The target is carboxypeptidase regulatory-like domain-containing protein, shown here as the chain that was modelled: MKRYPACAGALLLPLLVCACGSETSGDRALYPVSGQVVVDGKPAEGVVVQFHLLNHYRDPDAPRPSATTDATGRFQMKMDEGKQGAPAGQYVATFLWPAAVGGKDKLASAFAEPEESGYIAIVENQPVELPPFAIRMNRKR
The binder is a minibinder of 85 residues, and its starting sequence was: NEEDKKYYLVIDINAKIGGKLVMSETIEVPLTKEEFELLKASPELRKSTVLSIVQFVKEVIKVLRGAEKEGKPVVITAQFELEVQ
Every structure described here, and every statement about binding, is the output of a computation and not a laboratory measurement.

Round 1 tested p.Glu81Arg. Glu81 lies on the binder's third strand, where its negative side chain formed a salt bridge with the target's Arg139. The predicted effect was neutral, and the starting design remained the incumbent. In the new model the pose shifted and Arg81 had no lasting contact with the target. Two positive side chains repel each other, which probably explains the lost contact, though not why the prediction held level.

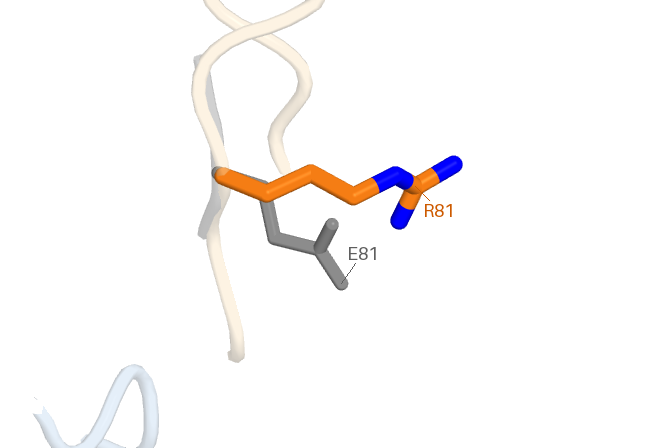
p.Glu81Arg, with the old side chain in gray and the new one in orange; target residues are blue in these close-ups, but none lies near enough to be drawn here. These views use one predicted model apiece and draw its polar contacts as dashes; the text follows the consensus of the predictions, so the two can differ.

Round 2 paired two substitutions, p.Thr26Ser/p.Glu83Leu. Thr26, on strand 2, only grazed the target's Lys2, while Glu83, near the end of strand 3, lightly touched the target's Arg139 and Lys140. By the model, the double mutant was about as likely to bind as before, so neither change was kept. Ser26 lost its slight contact and Leu83 kept a faint one with Lys140. Contacts this weak probably contributed little to begin with.

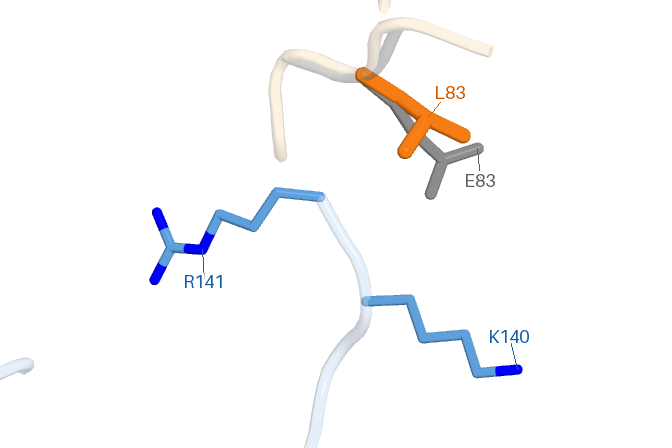
p.Glu83Leu, with the target's Lys140 and Arg141.

Round 3 returned to both strands with p.Thr26Leu/p.Glu81Ile. As before, Thr26 brushed the target's Lys2 and Glu81 held its salt bridge to Arg139. This version was less likely to bind, by the model, and the incumbent stood. The predicted pose was too uncertain for new contacts to be read. Isoleucine carries no charge to offer Arg139, which may have contributed, but the two changes were never separated.

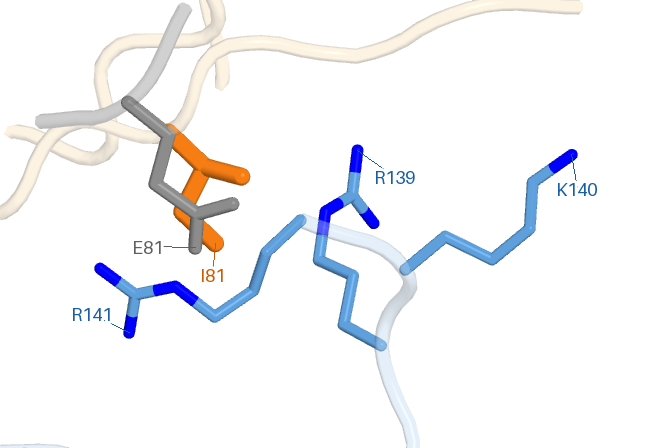
p.Glu81Ile, with the target's Arg139, Lys140 and Arg141.

Round 4 tried p.Glu25Leu on strand 2, at a position with no lasting contact to the target. The predicted effect was nil, and Glu25 stayed. Leu25 made no lasting contact either, so the swap from charged to greasy probably had little at the interface to act on.

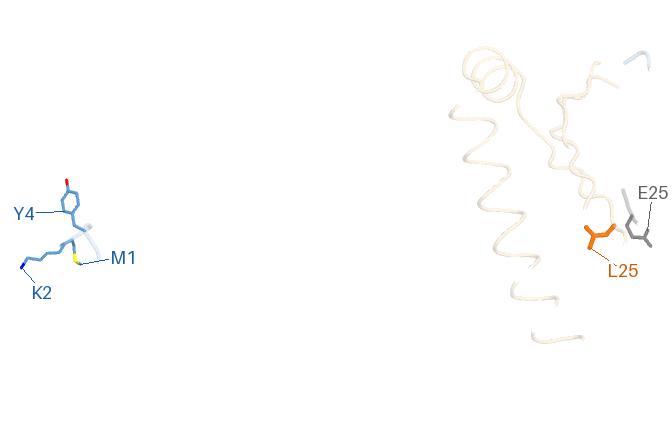
p.Glu25Leu, with the target's Met1, Lys2 and Tyr4.

Round 5 introduced p.Val75Asn on strand 3. Val75 rested against two hydrophobic target residues, Val128 and Leu130. The predicted effect was positive, and the design with Asn75 became the incumbent. Asn75 kept the contact with Val128 but gave up the one with Leu130. The contacts therefore do not explain the gain; all that is plain is that a polar side chain was accepted here.

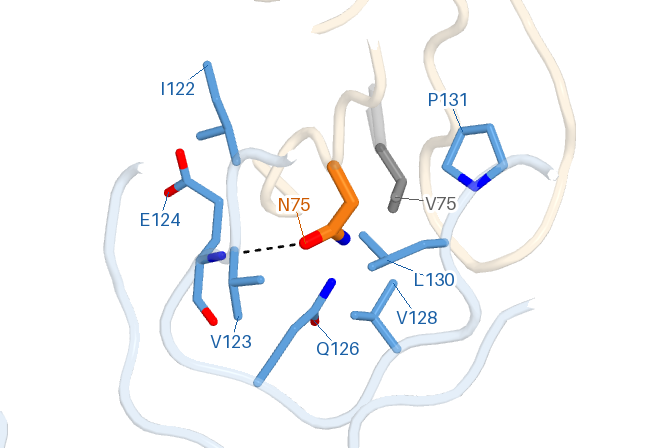
p.Val75Asn, with the target's Ile122, Val123, Glu124, Gln126, Val128, Leu130 and Pro131.

Round 6 combined p.Pro73Leu/p.Glu81Gln. Pro73, in the loop before strand 3, lay against the target's Glu124 and Gln126. Glu81, in the incumbent's model, was only lightly in touch with Lys140. The new pair was neither more nor less likely to bind, by the model, and was set aside. Leu73 met the same two target residues, and Gln81 settled against Arg139. Glutamine is polar but uncharged, so it could approach the arginine without forming a salt bridge.

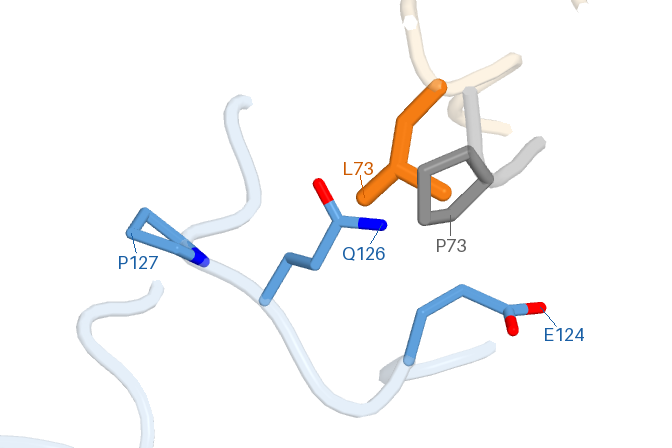
p.Pro73Leu, with the target's Glu124, Gln126 and Pro127.

Round 7 joined p.Asn75Val, which restored the original valine, to p.Ile76Leu. Asn75 touched the target's Val128, while the backbone of Ile76 was hydrogen-bonded to the backbone of Ile122, strand to strand. The predicted effect was negative, and the incumbent kept both residues. Val75 regained Leu130, but Leu76 showed only loose contacts with Ala121, Ile122 and Leu130, and the backbone bond was gone. Either substitution could be responsible, although the result agrees with round 5 in favoring Asn75.

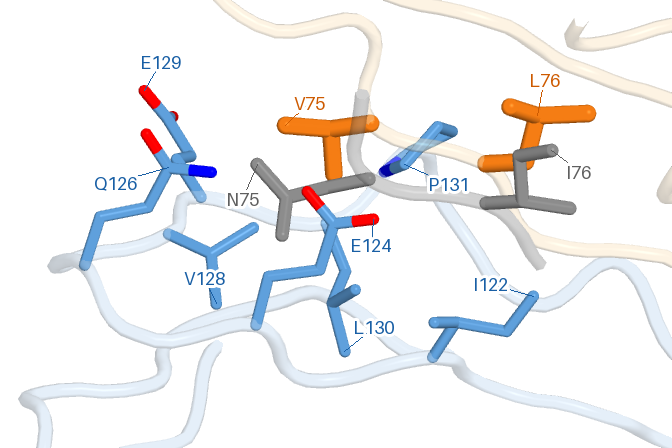
p.Asn75Val/p.Ile76Leu, with the target's Ile122, Glu124, Gln126, Val128, Glu129, Leu130 and Pro131.

Round 8 placed a large aromatic residue at the start of strand 3, with p.Val74Tyr. Val74 had just a faint contact with the target's Glu124. The design was less likely to bind, by the model, and Val74 was retained. No trustworthy pose emerged, so Tyr74 has no contacts to report. Tyrosine is much bulkier than valine, and the site may have lacked room for it.

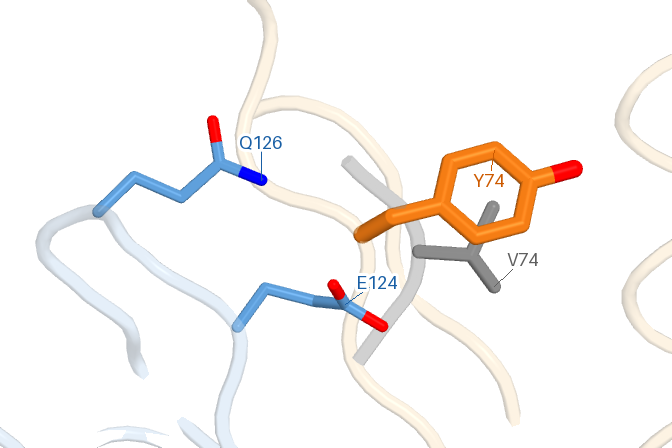
p.Val74Tyr, with the target's Glu124 and Gln126.

Round 9 tested p.Thr77Glu, in the middle of strand 3. Thr77 sat against the target's Leu130, Pro131 and Phe133. The predicted effect was negative, and Thr77 stayed. Glu77 lay against Pro131, Pro132 and Phe133; elsewhere, the binder's Lys47 lost its contact with Glu115, and the backbone bond between Ile76 and Ile122 disappeared. A negative charge is a poor match for so hydrophobic a patch, which is the likely reason.

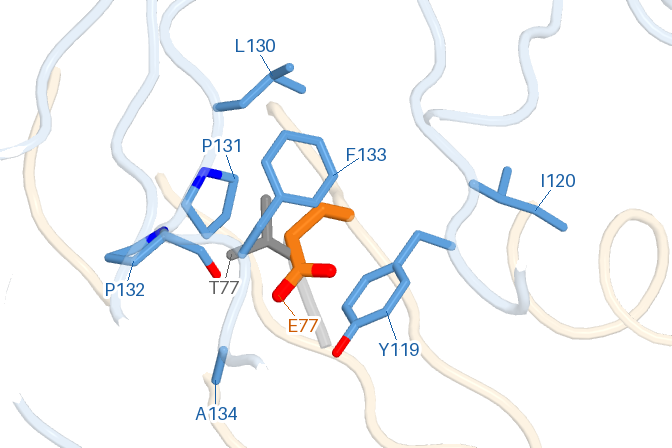
p.Thr77Glu, with the target's Tyr119, Ile120, Leu130, Pro131, Pro132, Phe133 and Ala134.

Round 10 made two conservative changes, p.Lys16Arg/p.Ile76Val. Lys16, on strand 1, formed a salt bridge with the target's Glu129 and lay along Leu130 and Pro131; Ile76 contributed its backbone bond to Ile122. The pair came out level with the incumbent, by the model, and was not adopted. Arg16 stayed against Glu129 and Pro131, and its side chain hydrogen-bonded to the backbone of Leu130. Val76 kept only light contacts, without the backbone bond. Both substitutions preserve the character of the original residue, which may be why little changed.

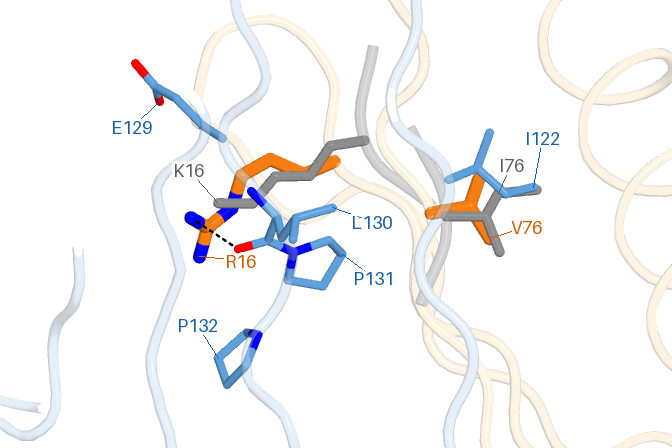
p.Lys16Arg/p.Ile76Val, with the target's Ile122, Glu129, Leu130, Pro131 and Pro132.

Round 11 brought p.Ala15Pro/p.Val50Ile. Ala15, on strand 1, skimmed the target's Pro131, and Val50, on helix 2, rested against Ile120. The predicted effect was negative, so neither was carried forward. Both new residues met the same target residues as the old ones, and Lys16 even gained a side-chain hydrogen bond to the backbone of Leu130. The contacts do not account for the loss. Proline has no backbone N–H to offer within a strand, a possible cause that this pairing cannot confirm.

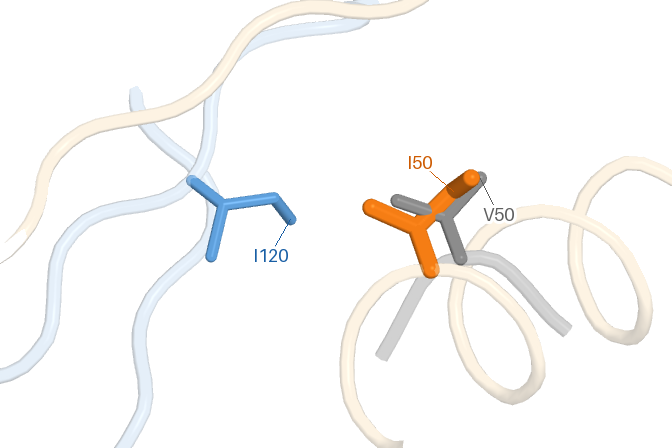
p.Val50Ile, with the target's Ile120.

Round 12 was p.Glu83Pro. Glu83 had a slight contact with the target's Lys140. The prediction did not move, and Glu83 remained. Pro83 made no lasting contact, which suggests that the original touch mattered little.

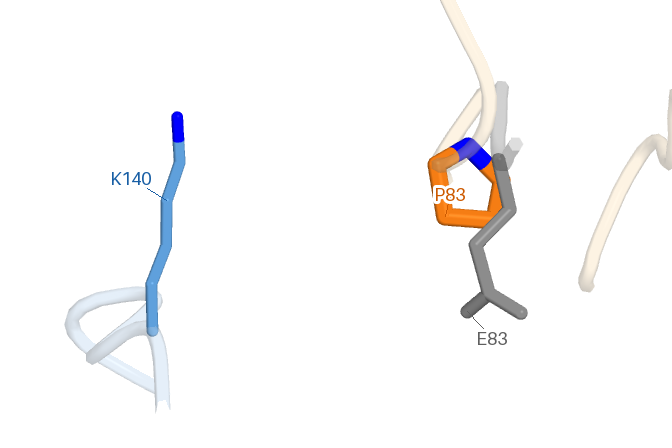
p.Glu83Pro, with the target's Lys140.

Round 13 tried p.Glu83Asp at the same site, again starting from that slight contact with Lys140. This variant, too, was as likely to bind as the incumbent, by the model, and was not adopted. Asp83 kept the negative charge on a shorter side chain, and no lasting contact remained, probably because it reached less far.

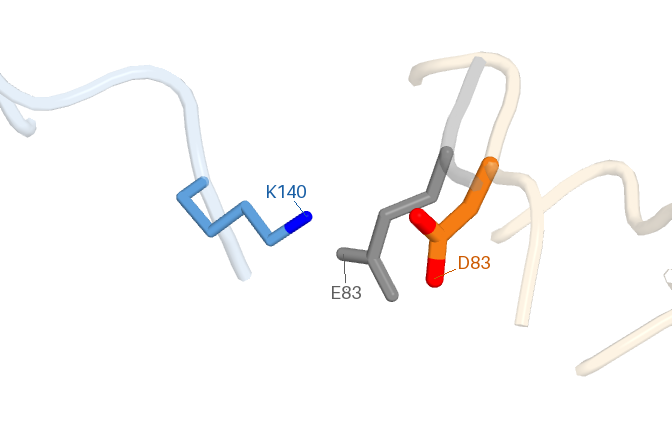
p.Glu83Asp, with the target's Lys140.

Round 14 combined p.Ser24Asn/p.Lys47Gln. Ser24, on strand 2, had no lasting contact with the target. Lys47, on helix 2, lay against Leu54, Tyr57, Val92 and Glu115, and its side chain hydrogen-bonded to the backbone of Pro114 and Glu115. The design was far more likely to bind, by the model, and both changes joined the incumbent. Asn24 still touched nothing. Gln47 kept Leu54, Tyr57, Val92 and the bond to Pro114's backbone, and added a hydrogen bond to Tyr57. Nearby, the binder's Arg46 formed a salt bridge with Glu116 and a side-chain bond to Glu115's backbone. The new contacts cluster around residue 47, so Gln47 is the likelier source of the gain, but the pair was not split.

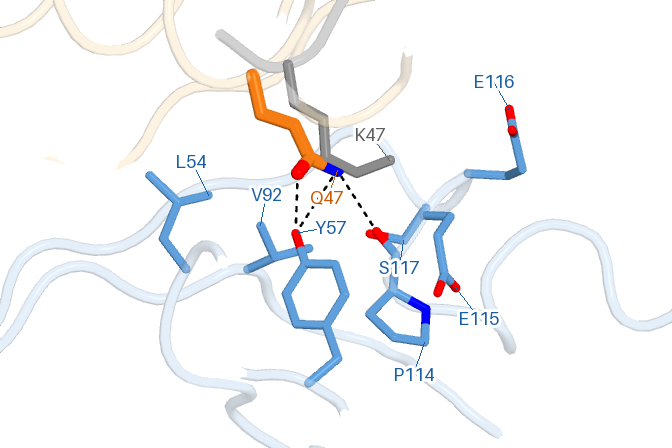
p.Lys47Gln, with the target's Leu54, Tyr57, Val92, Pro114, Glu115, Glu116 and Ser117.

Round 15 replaced a polar residue with an aromatic one, p.Gln79Phe, on strand 3. Gln79 lay against the target's Tyr119. The predicted effect was negligible, and Gln79 stayed. Phe79 touched both Gly118 and Tyr119. An aromatic ring can sit well beside tyrosine, but here it seems only to have matched what glutamine already provided.

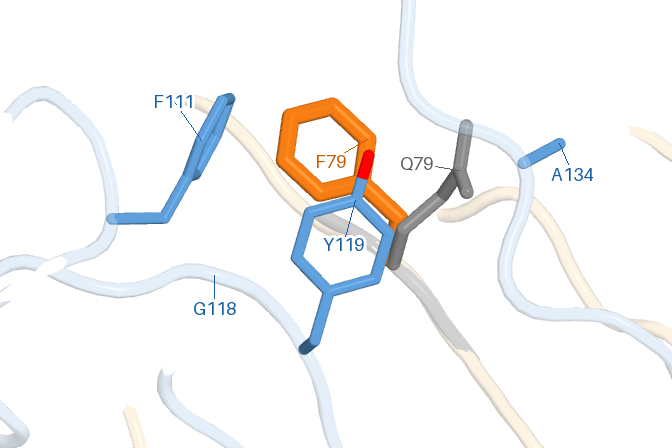
p.Gln79Phe, with the target's Phe111, Gly118, Tyr119 and Ala134.

Round 16 tested p.Ser48Asn on helix 2. Ser48 was just within reach of the target's Asn55. The predicted effect was positive, and Asn48 was adopted. It formed a hydrogen bond with Asn55, while Gln47 lost its bond to Tyr57. Asparagine is longer than serine and has an amide that can pair with another amide, which probably explains the gain.

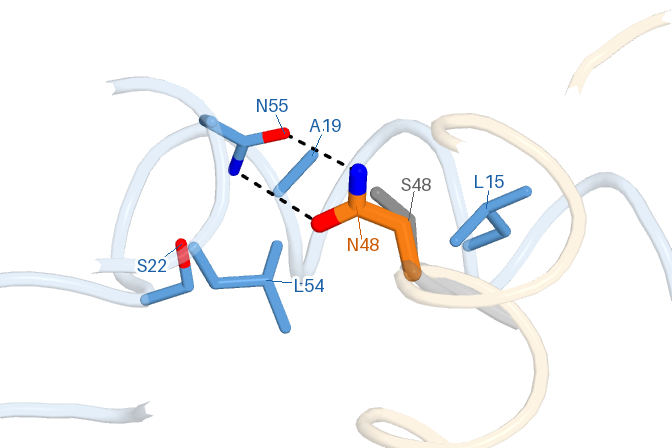
p.Ser48Asn, with the target's Leu15, Ala19, Ser22, Leu54 and Asn55.

The best design overall was therefore the one from round 16, carrying p.Ser24Asn/p.Lys47Gln/p.Ser48Asn/p.Val75Asn and far more likely to bind than the starting design, by the model: NEEDKKYYLVIDINAKIGGKLVMNETIEVPLTKEEFELLKASPELRQNTVLSIVQFVKEVIKVLRGAEKEGKPVNITAQFELEVQ

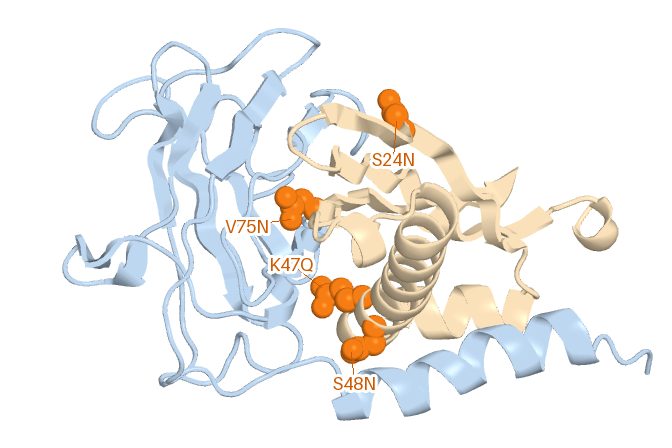
The whole final complex, with the target in pale blue, the binder in pale orange and the side chains that differ from the start as orange spheres.

For this target, the predictions favor a binder that works through two main surfaces. The first is strand 3, where the backbones of Ile76, Ala78 and Phe80 pair with the target's Ile122, Ile120 and Gly118. Position 77 should stay small and uncharged against Leu130, Pro131 and Phe133, since glutamate was predicted to be worse. Position 75 favors asparagine, whose side chain bonds to the backbone of Glu129 in the final model. Position 74 should not take a tyrosine. Position 79 accepts either glutamine or phenylalanine beside Tyr119.

The second surface is helix 2. Polar side chains suit positions 47 and 48, which face Leu54, Asn55, Val92 and Pro114, though the case for Gln47 rests on a paired change. Arg46 and Lys58 place positive charge near the target's acidic Glu115, Glu116 and Glu124, and Val50 and Leu51 cover its hydrophobic Ile120.

On strand 1, a positive residue at position 16 suits Glu129; arginine did as well as lysine, though tested alongside another change. Glu81 can pair with Arg139, yet arginine there was predicted to be no worse, so that salt bridge looks helpful at most. Proline at 15, leucine at 76 and the pairing of Leu26 with Ile81 are best avoided, with the caution that each was tested only in combination. Changes at positions 25 and 83, which hardly meet the target, are predicted to gain little.